# A minibinder at the strand edge of a GDSL-type esterase

A serine stands out among the greasy side chains of one β-strand in the target, a GDSL-type esterase/lipase family protein from Bacillaceae. A 63-residue minibinder was designed against this strand and the helices beside it. The structures were modeled, so every effect on binding described here is a prediction rather than a measurement.

Target sequence: MKLEGRIVFIGDSITESGRWRDPEQIGYGYVRLIRDYLITAYPHRSFDVVNRGVSGNRIPDLLARWERDVIDLQPDIVSISIGINDVSHISHPLDENREDFFVPMSNESLTHKERKGVFLL

Starting binder: SNYVITAGVYPSEDGKTATIVFTIRDEDGDVVAQQRSVVDKDYDAEDIAEIYLEVLEEFAKNQ

Here is the predicted structure of the unmutated complex.
């Protein structure tokens, strides 16, 4: 598959990065830098870069809106950057020996019974 | 076909640096690209975007 199409960035404040104040709704952080690079580096390809960052979000928040903010958008690529607020909510660092932090990509289901995913950024 | 990109951030023991890891998996969960870099704990959007773009370029080459 070529690098092109819809890329959805879902995450927290680092992803949101002023998205709500931006007329383009892309924000002023790394999502914008990536969008700008892609259209310059691949001028004959079609990209649709979508920001779905929400400040303060934790992993359960992403799971709760996954259908609306990921599945319904039919992305070719979904980028997940989350977990820092989950650590801040817990009074100790993430347990590096646990399998608690995992979000499998599945169009049929985001199965909630096997794993809890945390992807730190 | 859908791809998932995930970011892992792993602070050093002394807290002065962090390792950022970007991984792209296909629909079967298989890794098709991965990049990592050690950054200062005060990394910014440019640092994130640079590593992200490295993993995307690796992904594009595997087409």
């Amino acid at each position: 598959m070529k690098l092109e199409g819809r890329i959805v960035f879902i995450g927290d404040s680092i992803t949101e990065s002023g998205r709500w104040r931006d007329p383009e709704q892309i924000g002023y952080g790394y999502v914008r830098l990536i969008r700008d690079y892609l259209i310059t580096a691949y001028p004959h390809r079609s990209f649709d870069v979508v920001n779905r960052g929400v400040s303060g979000n934790r992993i359960p928040d992403l799971l709760a809106r996954w259908e609306r903010d990921v599945i319904d958008l039919q992305p070719d690529i979904v980028s997940i950057s989350i977990g820092i607020n989950d650590v801040s909510h817990i009074s100790h660092p993430l347990d590096e020996n646990r399998e608690d932090f995992f979000v499998p990509m599945s169009n049929e289901s985001l199965t909630h019974k096997e794993r809890k995913g945390v992807f730190l950024l | 076909s859908n791809y998932v990109i995930t970011a892992g951030v792993y602070p050093s023991e002394d807290g002065k640096t962090a390792t950022i890891v970007f991984t792209i998996r296909d629909e079967d969960g298989d890794v098709v690209a991965q990049q990592r870099s050690v950054v200062d704990k005060d990394y910014d959007a440019e640092d994130i975007a640079e590593i992200y773009l490295e993993v995307l370029e690796e992904f594009a080459k595997n087409q």

The serine was the target's S79. The binder's first strand paired with the target's backbone on either side of it, while the binder's helix lay across the target's F9, Y30, L33, I34 and Y37. Each round changed the best binder so far, called the reference, beginning with the starting design.

## Round 1: A7P

A7, in the binder's first strand, formed backbone hydrogen bonds with the target's I80 and L120 and touched L121. Relative to the reference, A7P was predicted to make a far better binder.

Proline, which has no amide hydrogen, gave up those bonds but rested against the target's S81, L120 and L121. The binder's helix also gained contacts with the target's Y30, L38 and I77. The rigid ring probably filled space and steadied the strand. A7P was carried forward.

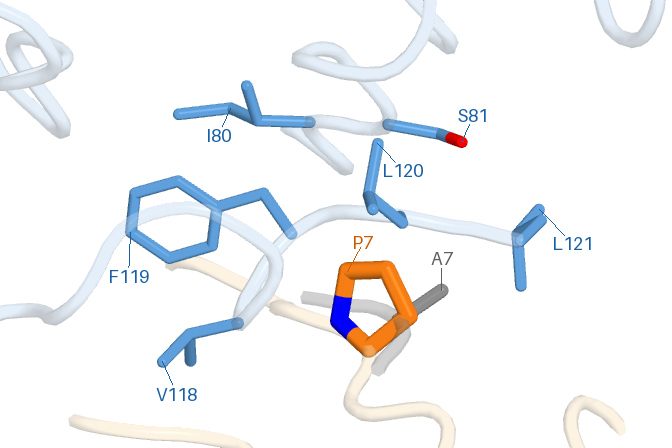
A7P beside the target's I80, S81 and V118 to L121, with the old side chain gray, the new one orange and target residues blue. The close-ups each come from a single predicted structure, whose polar contacts are dashed; the description keeps to bonds found in a majority of the models.

## Round 2: G8A

G8, next along the strand, only grazed the target's L120. Given G8A, the variant was expected to roughly equal the reference in binding. Alanine grazed the same leucine, so its methyl group apparently found little to bury. The reference stood.

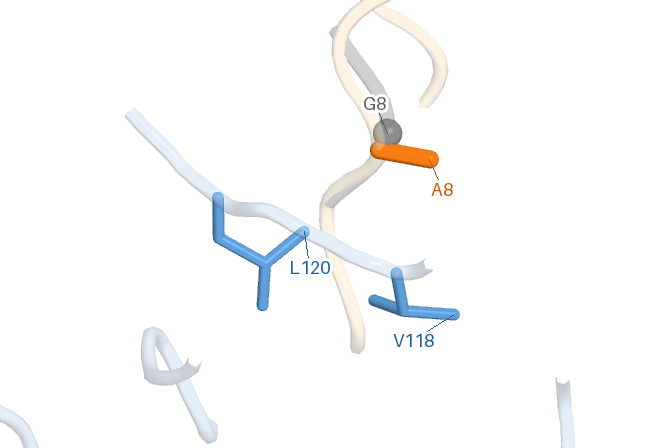
G8A with the target's V118 and L120.

## Round 3: T6H

The binder's T6, in the paired strand, lay just within reach of the target's I80. With T6H, predicted binding was far poorer.

Histidine leaned on the target's F119, a contact that did not explain the loss. Threonine's β-branched shape may simply have suited the strand better. The change was dropped.

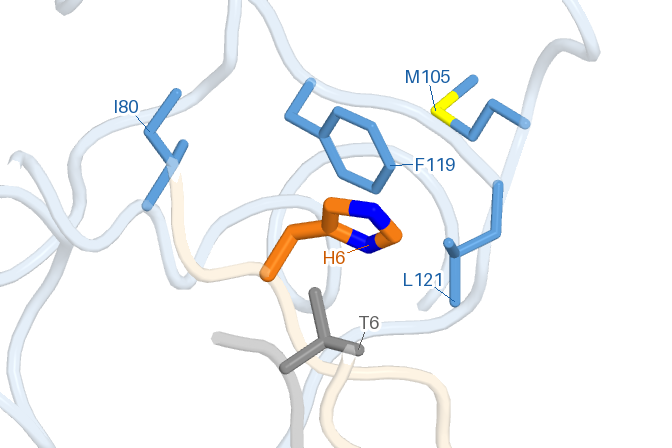
T6H among the target's I80, M105, F119 and L121.

## Round 4: N2G

N2, in the binder's opening loop, brushed the target's P75 and D76. N2G gave an essentially equivalent binder in the model. Glycine kept the same faint contacts, suggesting that the asparagine side chain had added little. The reference was retained.

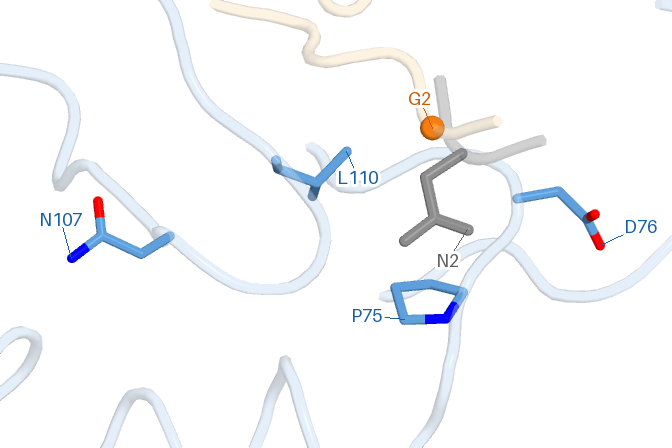
N2G near the target's P75, D76, N107 and L110.

## Round 5: P7A/V9I/Y52A/E57Q

In the binder's strand, P7 met the target's S81, L120 and L121, and V9 met L121. In its helix, Y52 lay against the target's F9, Y30, I34 and S79 and hydrogen-bonded to that serine, while E57 bonded to the target's Y37. Given P7A/V9I/Y52A/E57Q, the variant was expected to fall short of the reference.

The binder shifted position. A7 regained a backbone bond to the target's I80, I9 barely reached I84, A52 touched only I34, and Q57 kept the bond to Y37. Removing two well-seated rings was a plausible cause, although no single change could be blamed. None was kept.

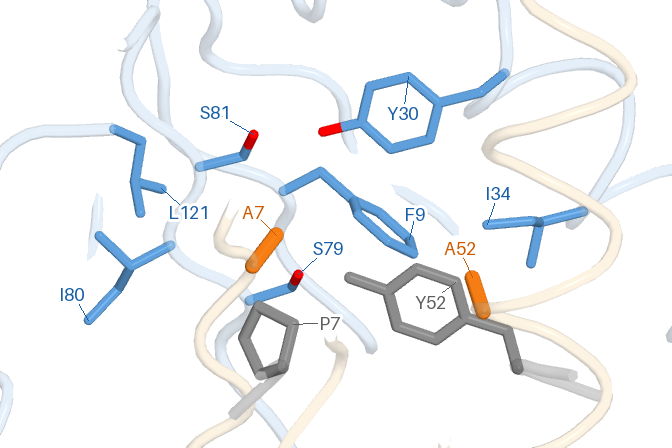
P7A and Y52A with the target's F9, Y30, I34, S79, I80, S81 and L121.

## Round 6: A49Y

A49, on the binder's helix, nestled against the target's Y30 and L33. With A49Y, binding was likely to be far poorer.

The variant could not be placed reliably on the target. Where two helices approach closely, a methyl group can fit while a phenol ring cannot, and crowding was the probable cause here. Alanine stayed.

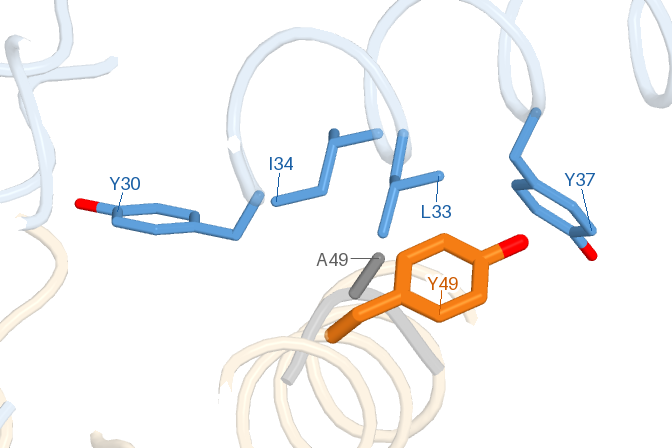
A49Y facing the target's Y30, L33, I34 and Y37.

## Round 7: V4M

V4, in the binder's first strand, contacted the target's V78, I80 and M105. Relative to the reference, V4M made an equivalent binder by prediction. Methionine reached the same partners, so this nonpolar patch seemed to accept either a branched or a flexible side chain. Valine was retained.

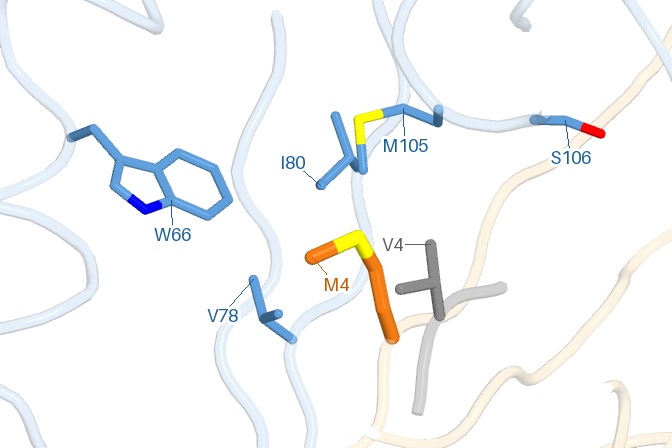
V4M with the target's W66, V78, I80, M105 and S106.

## Round 8: N2K/R25H/E27R/L53M

The binder's N2 brushed the target's P75 and D76, R25 in its second strand grazed the target's M105, and E27 in a loop had no lasting partner. Its helical L53 lay against the target's I34, Y37 and L38. Given N2K/R25H/E27R/L53M, the variant was expected to bind less well than the reference.

The pose moved. K2 formed a salt bridge and a backbone bond with the target's D76, H25 and R27 made no persistent contact, and M53 kept only Y37. The binder's V4 and P7 also lost the target's M105 and L120, respectively. Lost nonpolar packing may have outweighed the new ion pair, but the changes were not separated. All were discarded.

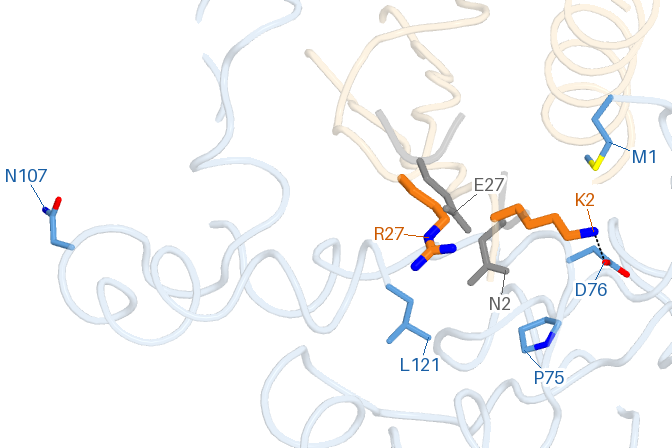
N2K and E27R with the target's M1, P75, D76, N107 and L121.

## Round 9: Y52D

The binder's Y52 lay among the target's F9, Y30 and I34, with its hydroxyl bonded to S79. With Y52D, binding was predicted to be far poorer.

Aspartate touched only the target's I34. It probably left a cavity while placing a charge in greasy surroundings, where shedding water is costly. The reference stood.

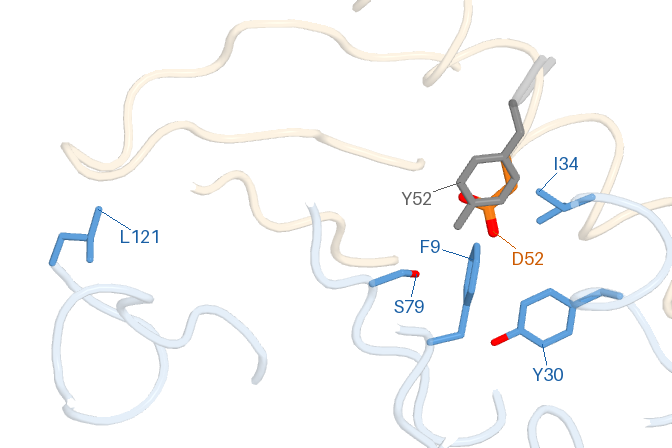
Y52D with the target's F9, Y30, I34, S79 and L121.

## Round 10: N2S/G29R/A49D/Y52K

In the binder's loops, N2 skimmed the target's P75 and D76, and G29 had no regular partner. In its helix, A49 met the target's Y30 and L33, and Y52 occupied the pocket at the target's F9, I34 and S79. Relative to the reference, N2S/G29R/A49D/Y52K made a far poorer binder in the model.

No dependable arrangement of the complex emerged. Charges at positions 49 and 52, both facing nonpolar surface, were the likeliest culprits, though neither substitution was tested alone. The set was dropped.

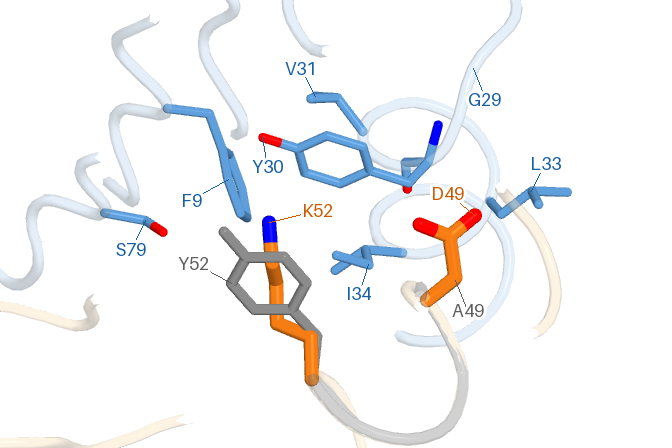
Y52K and A49D laid onto the earlier design's pose, with the target's F9, G29, Y30, V31, L33, I34 and S79.

## Round 11: Y52F

The binder's Y52 offered a ring to the target's F9, Y30 and I34 and a hydroxyl to S79. Given Y52F, the variant was expected to surpass the reference.

Phenylalanine lost the hydrogen bond and the Y30 contact but stayed against the target's F9, I34 and S79. The binder's L56 gained the target's L38, while its F59 lost I77. The pocket apparently valued the ring, which the alanine, aspartate and lysine variants all lacked, and the hydrogen bond may not have repaid the cost of burying a hydroxyl. Y52F joined A7P in the reference.

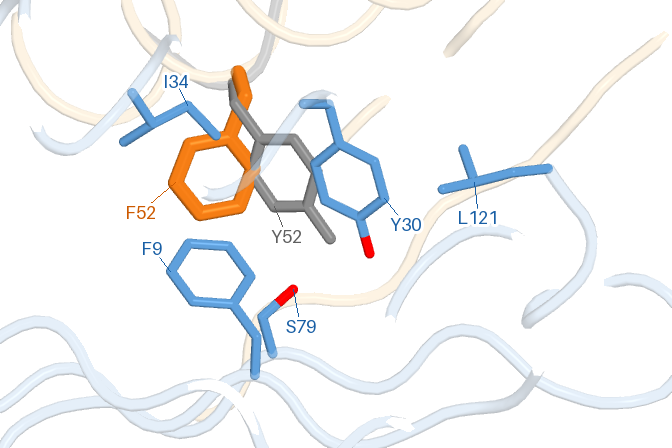
Y52F with the target's F9, Y30, I34, S79 and L121.

## Round 12: R25K

R25, in the binder's second strand, now grazed the target's E114. With R25K, binding was likely to be comparable. Lysine formed a salt bridge with the target's D100, but ion pairs at the rim compete with water and often yield little. Arginine stayed.

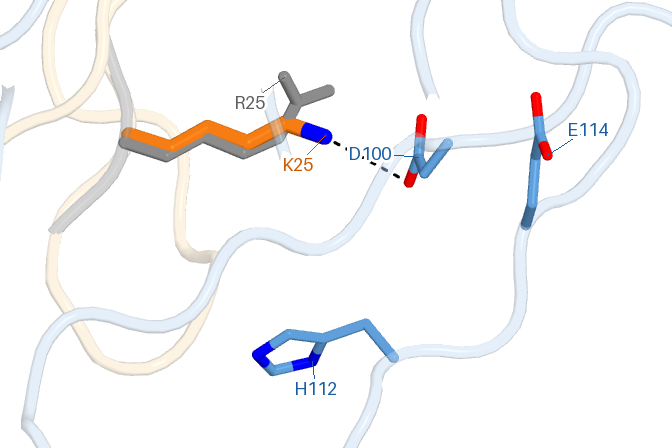
R25K near the target's D100, H112 and E114.

## Round 13: N2T/I5V/G8A/L53I

The binder's N2 hydrogen-bonded to the backbone of the target's P75. Its I5 paired with the target's V78 and I80 and touched I77 and S79, its G8 grazed V118 and L120, and its L53 met I34, Y37 and L38. Relative to the reference, N2T/I5V/G8A/L53I was predicted to make a better binder.

T2 kept its bond and added side-chain contact with the target's P75. V5 preserved the strand pairing but released the target's I77, which the binder's F59 picked up. A8 still only brushed the target's L120. I53 gave up the target's L38, while the binder's E57 settled against Y37. A subtle repacking may have helped, but no change could be credited alone, and G8A had earlier been neutral. All four were carried forward.

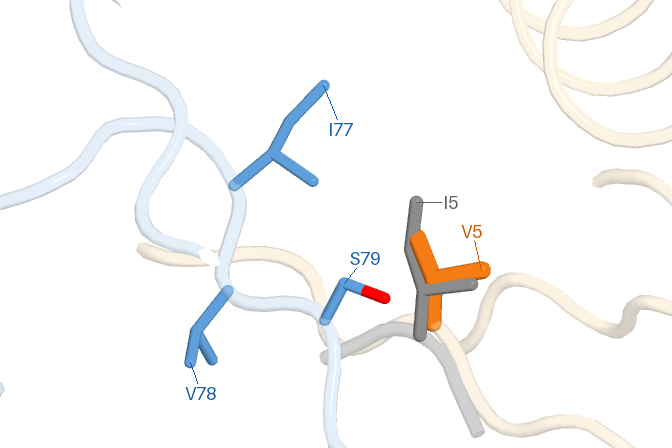
I5V against the target's I77, V78 and S79.

## Round 14: Y43F

Y43, in a binder loop, rested on the target's terminal L121 and hydrogen-bonded to its backbone. Given Y43F, the variant was expected to match the reference. The ring contact survived, while the bond disappeared and the binder's I48 lost touch with L121. The hydroxyl therefore seemed dispensable, though the reference kept it.

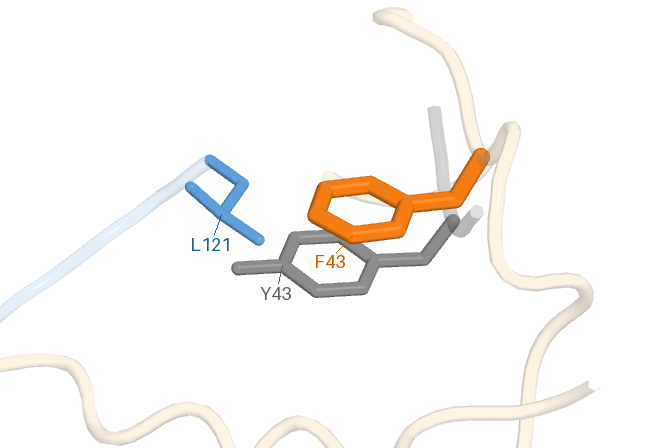
Y43F beside the target's L121.

## Round 15: K41N

K41, in a binder loop, had no lasting contact with the target. With K41N, predicted binding was comparable. Asparagine found no partner either, as might be expected of a position outside the interface. The reference was unchanged.

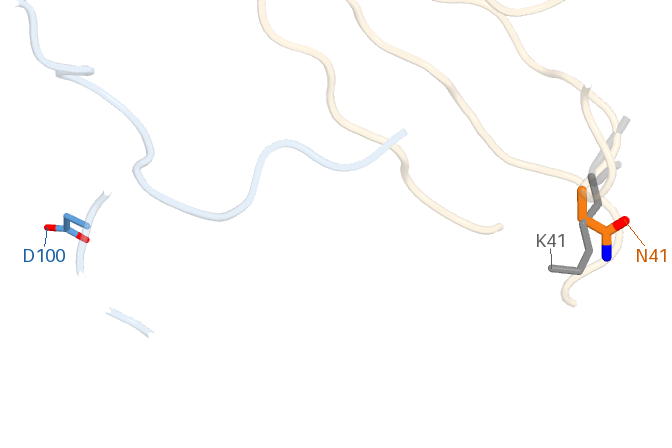
K41N with the target's D100.

## Round 16: A45M

A45, early in the binder's helix, sat against the target's G29 and Y30. Relative to the reference, A45M gave an equivalent binder in the model.

Methionine kept both partners and reached the target's I14, while the binder's Y43 lost its packing against L121. Gain and loss may have canceled. Alanine was retained.

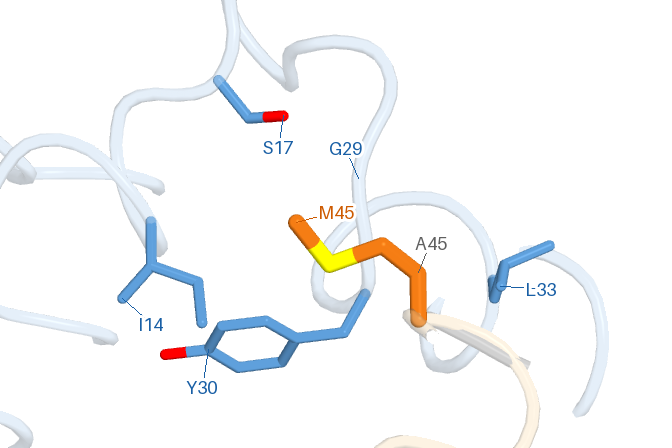
A45M with the target's I14, S17, G29, Y30 and L33.

## Round 17: T2N/P7A/V9I/I53L

The binder's T2 touched and hydrogen-bonded to the target's P75. Its P7 met the target's S81, F119, L120 and L121, its V9 met L121, and its I53 met I34 and Y37. Given T2N/P7A/V9I/I53L, the variant was expected to fall far short of the reference.

The binder moved on the target. N2 kept the bond to the target's P75, and L53 regained L38. A7 bonded to the backbone of the target's I80 but packed only against S81, and I9 lost steady contact. The binder's F22, Y43 and I48 all stopped packing against the target's L121. As in round 5, P7A and V9I accompanied a weaker hold on the target's tail, and round 1 made loss of proline the leading suspect. The set was rejected.

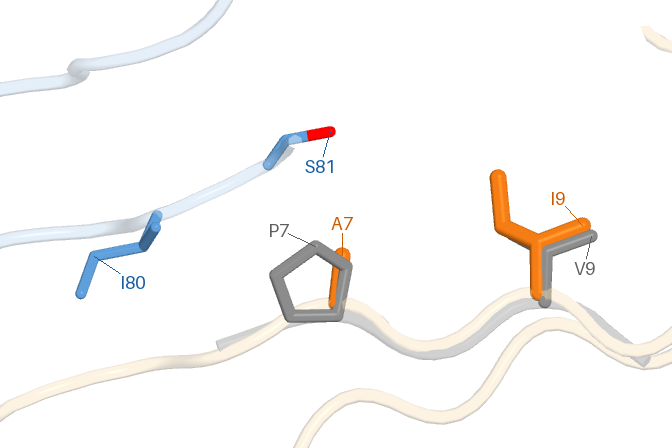
P7A and V9I near the target's I80 and S81, with the old binder laid onto the new pose.

## What the predictions favored

The best design overall came from round 13. It carried N2T/I5V/A7P/G8A/Y52F/L53I and was predicted to bind far better than the starting binder, with a confidently modeled interface.

Final binder: STYVVTPAVYPSEDGKTATIVFTIRDEDGDVVAQQRSVVDKDYDAEDIAEIFIEVLEEFAKNQ

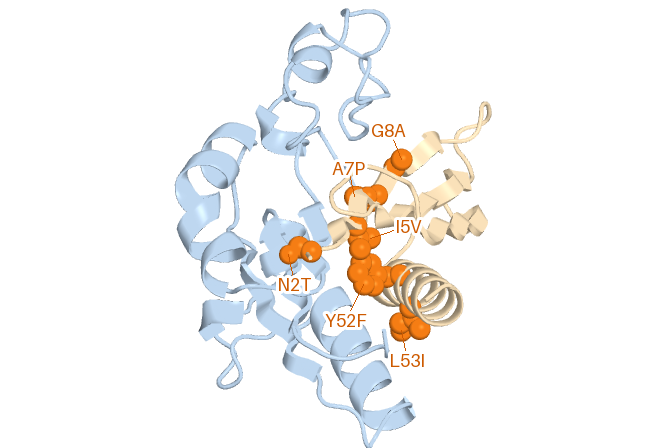
The final complex, with the target pale blue, the binder pale orange and side chains that differ from the start as orange spheres.

The predictions favored a strand and a helix working together. Binder positions 3 and 5 paired with the backbone of the target's D76, V78 and I80, with a nonpolar side chain at 4 and threonine rather than histidine at 6. Proline was preferred to alanine at 7, where it met the target's tail. The binder's V9, F22, Y43 and I48 gathered around the last residue of that tail, L121.

On the helix, the models favored a small residue at 49 and phenylalanine at 52, even beside the target's polar S79. Aliphatic side chains at 53 and 56 covered the target's I34, Y37, L3 and L38, and E57 hydrogen-bonded to the target's Y37 and Y42. Binder positions 2, 8, 25, 41 and 45 tolerated the single changes tried, and added salt bridges brought no evident gain. The predictions argued most clearly against bulk at 49, charge in place of the ring at 52, and giving up the proline at 7.